User: A tryptophan lies in the middle of a helical binding site on this alginate lyase family protein from Burkholderiaceae.

The target is: MAPWLERIAIATRNAEAINHLHNNLVYWAGLNLIAIGTATDNSDLINSGLLRVREGIRDIGPDGALAREVKRGDRALHYHTFALIPLVFAAELVQRRHIDLYRENDHAIDRLANLVINAVIDPASFEKITPIKQQLFPWTFQDELCWMEPYYAHVRAPRLPALIAPRRPFSEWRLGGNVTAAWGAELPGR

The starting minibinder is: MKKLKEELEENIKEAEKKAEKLEKRVKKGDDNSEEYDKEIFEILMALLKPAFELIADERKEEK

In silico complex, binder last:
């Protein structure tokens, strides 16, 4: 492993050790390792990132909820949408290595995605998960839905075009800026 | 690749500094999990961003 790649792994592990990552930040650390490993063709980094992303996939319950994020109270919905970002992008990045994360834990990513889609259409649907009234942050229902672009390109769920079209272009500075340009598929009726 | 390596090396150095400062605050008993989450996320994003910019550019070219 090149010395600078080793420093990336060390820096990521140091960040995890300080916080004892036990929420969606673990999934973001996983995406970090997978993205860097993809850009540098480093299988050890990708495998390390997969351990963390697969933890997230295992955390998704039968109802699509993440128990750790439900504990965030009136921010629980926000953090479910936020957690989905690294899971979807990691799943897309590893497909070129013939790893299908979407099948894992009985399609767990789809369950979480459907939970979030239901709440985007009707926030009251999230009452099944928690009785705590959710804050409806503007950014949660706009650019933090950027995961829908690669997700629709893969899954083709019929409800997504109506949610994607009015929000394009998705801009996520953490993920290269224009997500629609890099990840978006042609929408039906266009 | 040389540009990605140089940017990552700079970001690694910055991430190491931030992690050191955060560790000292935790040892002094400064415990705010939301503040720690934000600082950890900033460290992770400094490492992620340059790699993801390269990935995003490659995908745009493939279209």
């Amino acid at each position: 492993m090149a010395p600078w790649l080793e420093r990336i792994a060390i820096a990521t592990r140091n960040a995890e050790a300080i916080n004892h990552l036990h929420n969606n930040l673990v999934y973001w650390a996983g995406l970090n390792l997978i993205a860097i490993g993809t850009a540098t063709d480093n299988s050890d980094l990708i495998n390390s990132g997969l351990l963390r992303v697969r933890e997230g996939i295992r955390d998704i319950g039968p109802d699509g909820a993440l128990a750790r994020e439900v504990k965030r109270g009136d921010r629980a919905l926000h953090y479910h949408t936020f957690a989905l970002i690294p899971l979807v992008f990691a799943a897309e990045l590893v497909q070129r290595r013939h790893i299908d994360l979407y099948r894992e834990n009985d399609h767990a990513i789809d369950r979480l995605a459907n939970l979030v889609i239901n709440a985007v259409i009707d926030p009251a649907s999230f009452e099944k998960i928690t009785p705590i009234k959710q804050q409806l942050f503007p950014w949660t229902f706009q650019d933090e839905l950027c995961w829908m672009e690669p997700y629709y390109a893969h899954v083709r769920a019929p409800r997504l075009p109506a949610l994607i079209a009015p929000r394009r272009p998705f801009s996520e500075w953490r993920l290269g800026g224009n997500v629609t340009a890099a990840w978006g598929a042609e929408l039906p009726g266009r | 690749m040389k540009k990605l390596k140089e940017e990552l090396e700079e970001n690694i150095k910055e991430a190491e500094k931030k992690a050191e400062k955060l560790e000292k605050r935790v040892k002094k008993g400064d415990d705010n999990s939301e503040e720690y989450d934000k600082e950890i996320f900033e460290i992770l994003m400094a490492l992620l961003k340059p790699a993801f910019e390269l990935i995003a550019d490659e995908r745009k070219e493939e279209k």

How do they meet?

Expert: That tryptophan, target W28, contacts F41, L44, M45 and L48 on the binder's second helix, while the first helix runs past target W4, R7 and I18. All structures and outcomes here are computed, with no affinity measured. Each trial is compared with the template, the best design so far.

User: What comes of changing the binder's L to M at position 54 and K to F at position 60?

Expert: The modelled interface deteriorates, so the start remains the template. Both in helix 2, M54 only grazes target A39, as leucine does, and F60 keeps target A181 but loses A182. The ring apparently finds no pocket to fill.

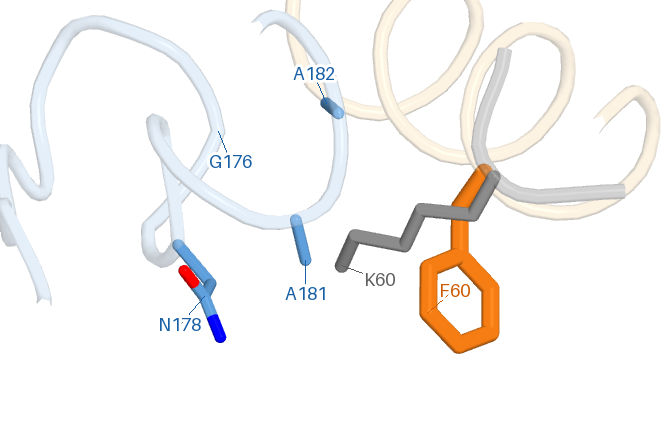
K to F at position 60 near target A181 and A182, with the old side chain gray, the new one orange and target residues blue. The close-ups each come from a single predicted structure, whose polar contacts are dashed; a bond that most other predictions lack is treated as absent in the text.

User: And D to I at position 37 with L to E at position 44?

Expert: A predicted gain, and both changes enter the template. I37 trades contacts with target N19 and L25 for L21. E44 leaves target W28, keeps A29 and takes over hydrogen bonding to N19, whose amide suits a carboxylate. Binder D31 and Y36 also gain hydrogen bonds, to target H20 and the I18 backbone. Neither change can be credited alone.

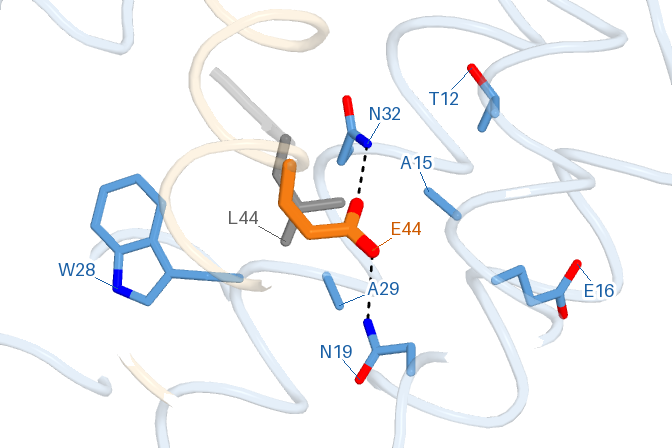
L to E at position 44, with target N19, W28 and A29.

User: What about F to Y at position 41 and L to K at position 47?

Expert: The predicted loss is large, and the binder can no longer be placed reliably. In the template, F41 nestles among target L25, W28 and F82, and L47 lies against A11 and T12. Burying a hydroxyl or a charge there could be costly.

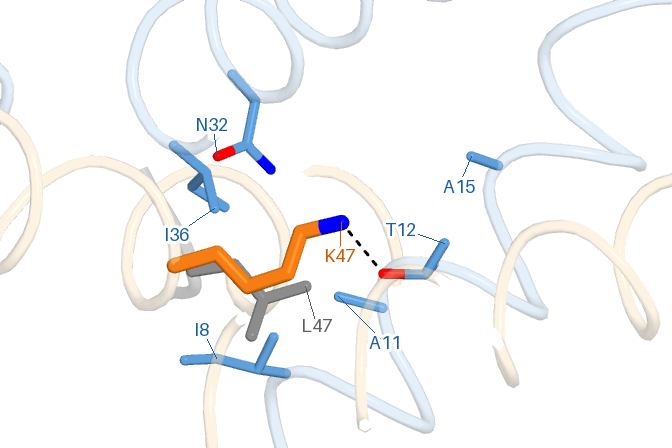
L to K at position 47, with target A11 and T12.

User: Suppose we change E to I at position 44 and E to Q at position 53?

Expert: The modelled interface deteriorates. I44 touches target W28, A29 and N32 but cannot hydrogen bond to N19, and binder D31 and Y36 lose their bonds to H20. Q53, in helix 2, settles closer to target G176. The lost polar links may outweigh the added packing.

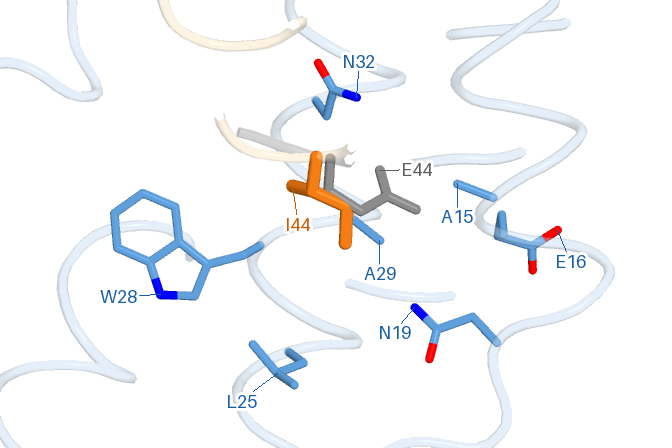
E to I at position 44, with target N19, W28, A29 and N32.

User: How do I to Q at position 37 and K to S at position 49 fare?

Expert: The modelled interface improves, making this the template. Q37 retains contact with target L21 and adds a hydrogen bond to N23. S49 stays against target W173, as lysine does, and now bonds to its backbone. Both plausibly give polar loop groups a partner, though their effects are not separated.

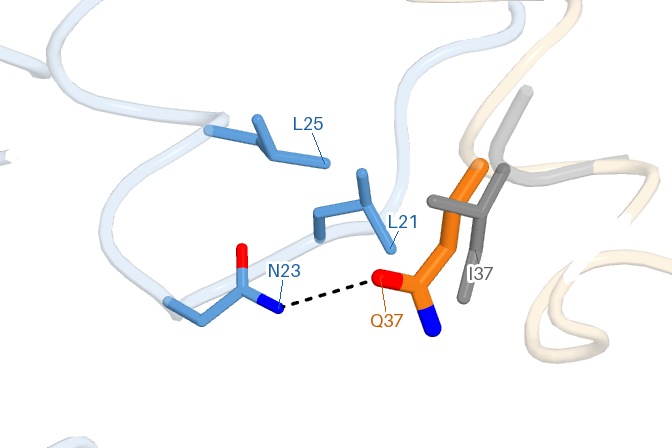
I to Q at position 37, with target L21, N23 and L25.

User: What happens with Y to L at position 36 and L to H at position 47?

Expert: A large predicted loss, leaving the template unchanged. Y36, in helix 2, bonds to the backbone of target I18 and H20 and rests on L21; leucine has no hydroxyl and merely brushes N19. H47 exchanges target A11 and T12 for I8. Either disruption could be responsible.

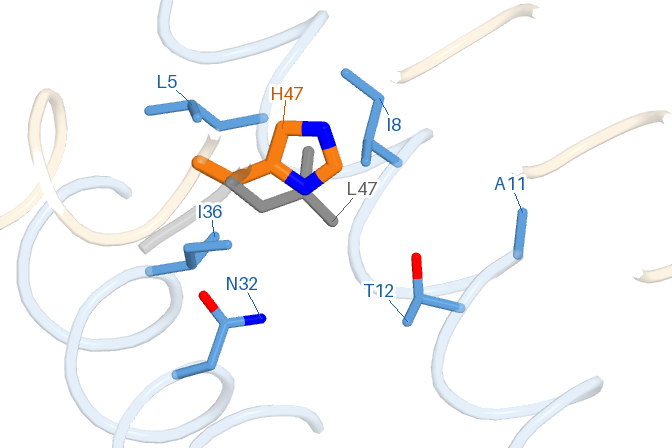
L to H at position 47, with target I8, A11 and T12.

User: And K to L at position 5 with L to T at position 47?

Expert: The modelled interface deteriorates sharply. Binder L5, in helix 1, loses lysine's contact with target W4. T47 leaves target A11 and T12 for L5 and I8, and bonds to N32. That bond may be poor compensation for leucine's larger nonpolar surface.

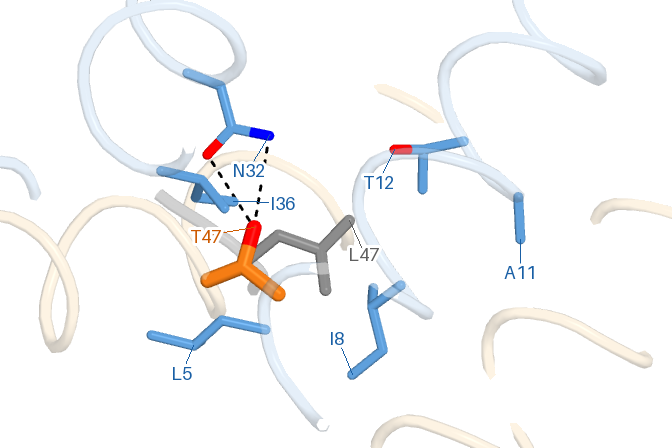
L to T at position 47, with target L5, I8, A11, T12 and N32.

User: What if L to T at position 47 accompanies A to Q at position 56?

Expert: The result is a predicted loss. T47 switches partners in the same way, and Q56, in helix 2, bonds to the backbone of target L175. The binder shifts, however, and its first helix loses contacts with target R7 and I18, perhaps offsetting the new bonds.

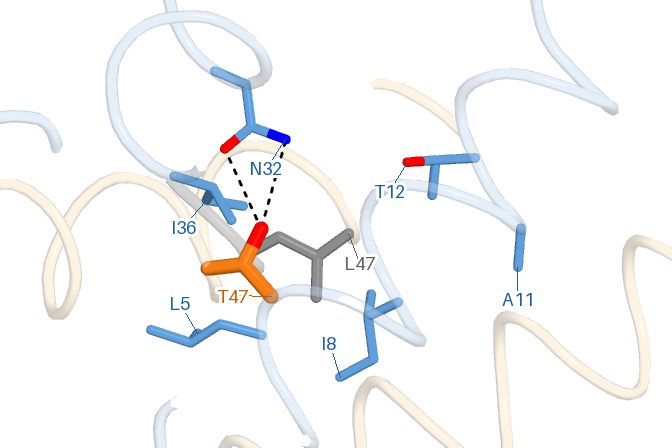
L to T at position 47, with target I8, A11, T12 and N32.

User: How about I to T at position 12 and E to Q at position 53?

Expert: The modelled interface deteriorates. Binder T12, in helix 1, still meets target R7 and I8, and Q53 still meets G176. Binder D31 and Y36 lose their bonds to target H20, a distant effect that the local contacts do not explain.

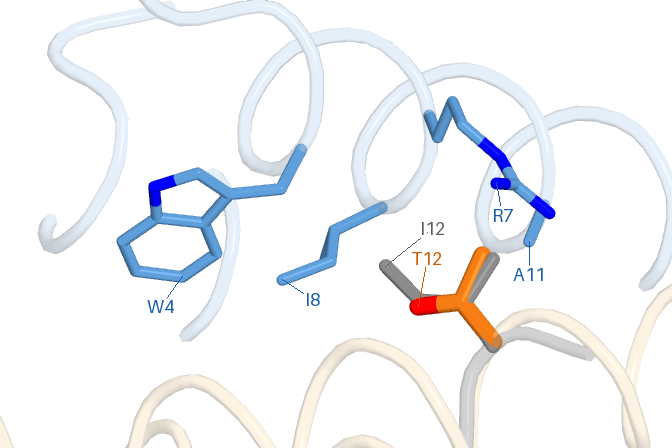
I to T at position 12, with target R7 and I8.

User: And I to T at position 12 with E to Q at position 58?

Expert: This brings a predicted loss too. Position 58, in helix 2, has no lasting target contact with either residue, which casts suspicion on threonine. It keeps target R7 and I8 as neighbours but offers less nonpolar surface than isoleucine. Binder K63 also loses its bond to target G184.

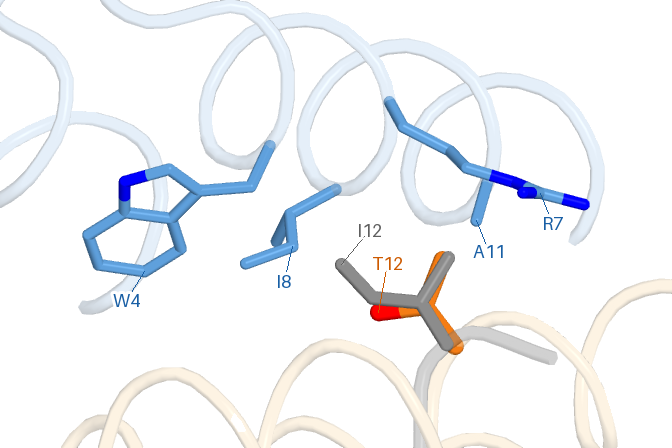
I to T at position 12, with target W4, R7 and I8.

User: What follows from E to D at position 16 and R to F at position 59?

Expert: The modelled interface deteriorates markedly. The shorter D16, in helix 1, touches target R7 but loses the salt bridge. F59, late in helix 2, removes a like-charge pairing with target R96, keeps W183 and reaches L93, yet sacrifices arginine's bond to the A182 backbone. Both lost polar links may matter.

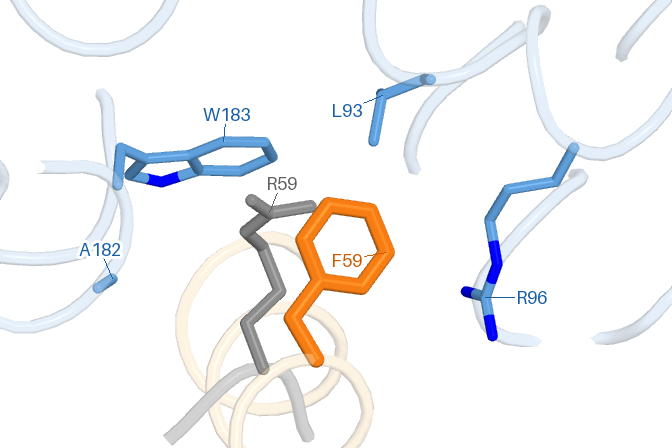
R to F at position 59, with target L93, R96, A182 and W183.

User: What about E to A at position 16 with E to Q at position 53?

Expert: A large loss is predicted. Q53 stays by target G176, but A16 cannot form the salt bridge to target R7 and meets W4 and I8 instead. The binder moves, pulling I12 off target R7 and I8. The bridge may help hold helix 1 in register.

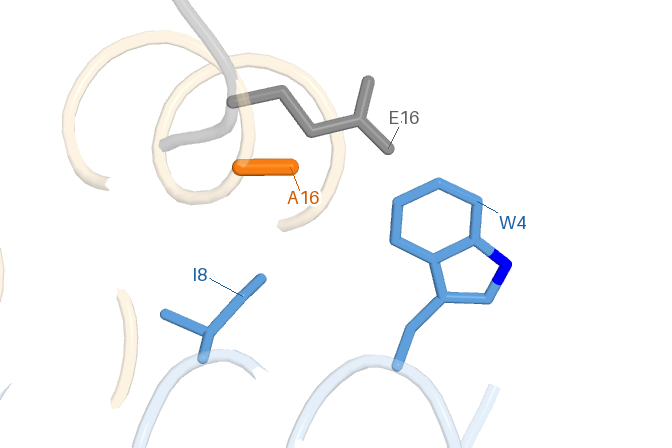
E to A at position 16, with target W4 and I8 and the old binder overlaid on the new pose.

User: And Q to I at position 37 with L to T at position 47?

Expert: The modelled interface deteriorates. I37 keeps target L21 but forfeits the N23 bond, while T47 again abandons target A11 and T12, and the binder repositions. Every replacement of L47 accompanies a loss, suggesting that leucine fits best, although none is tested alone.

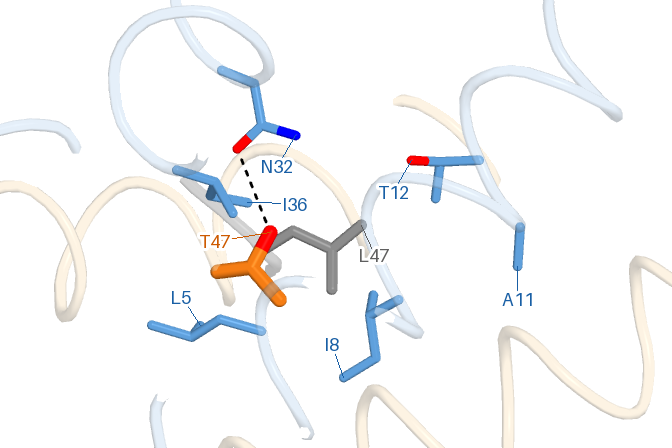
L to T at position 47, with target L5, I8, A11 and T12.

User: What of L to S at position 22 and Y to L at position 36?

Expert: A large predicted loss, with no dependable binding arrangement. In the template, L22 in helix 1 covers target I18, while Y36 bonds to the I18 and H20 backbone. Replacing both probably loosens the hold on this region.

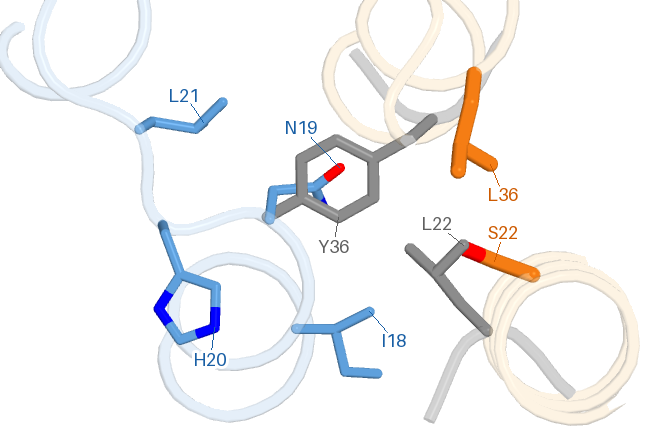
Y to L at position 36 and L to S at position 22, with target I18, N19, H20 and L21.

User: And K to L at position 5 with K to Q at position 63?

Expert: The modelled interface holds about level, and the template stays. Binder L5 keeps target W4 this time, while terminal Q63 loses lysine's bonds to the A181 and G184 backbone. Those bonds appear dispensable, and the earlier loss involving leucine at position 5 more likely reflects T47.

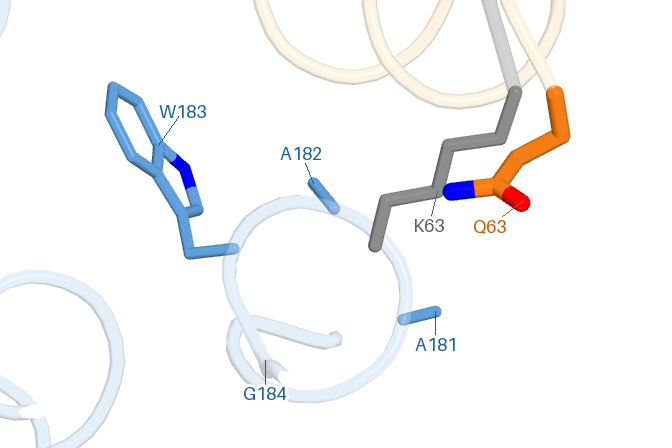
K to Q at position 63, with target A181 and G184.

User: Which design is best overall, and what does this target want?

Expert: The best carries D to Q at position 37, L to E at position 44 and K to S at position 49. Its interface is confidently modelled, with a large predicted gain over the start.

Its sequence is: MKKLKEELEENIKEAEKKAEKLEKRVKKGDDNSEEYQKEIFEIEMALLSPAFELIADERKEEK

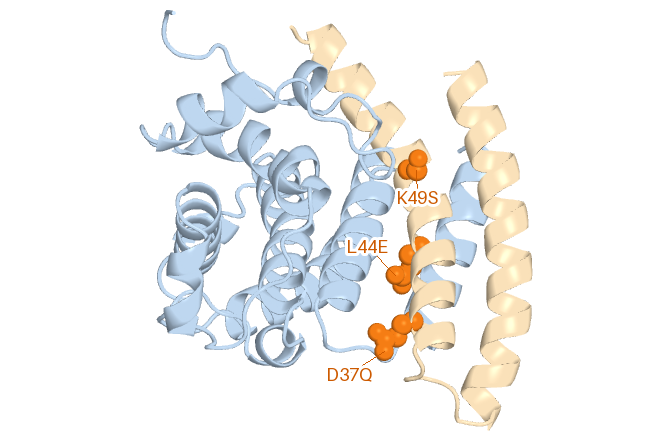
The final complex, with the target pale blue, the binder pale orange and side chains differing from the start as orange spheres.

The predictions favor a nonpolar core with well-placed polar partners around it. Binder F41, M45 and L48 surround target W28, and F52 and I55 pack near L93, though of these only F41 is varied. Hydrophobic I12, L22 and L47 suit target I8, I18 and A11, respectively.

Among polar contacts, they favor E16 reaching target R7, Y36 bonding to the I18 and H20 backbone, Q37 to N23, E44 to N19, and S49 and R59 to the backbones of W173 and A182. Positions 5 and 63 seem tolerant. Because changes come in pairs, these preferences are inferences, but the predictions argue against polar replacements at 12 and 47, shortening E16, and trading the hydrogen bonds at 36, 37 and 44 for hydrophobic side chains.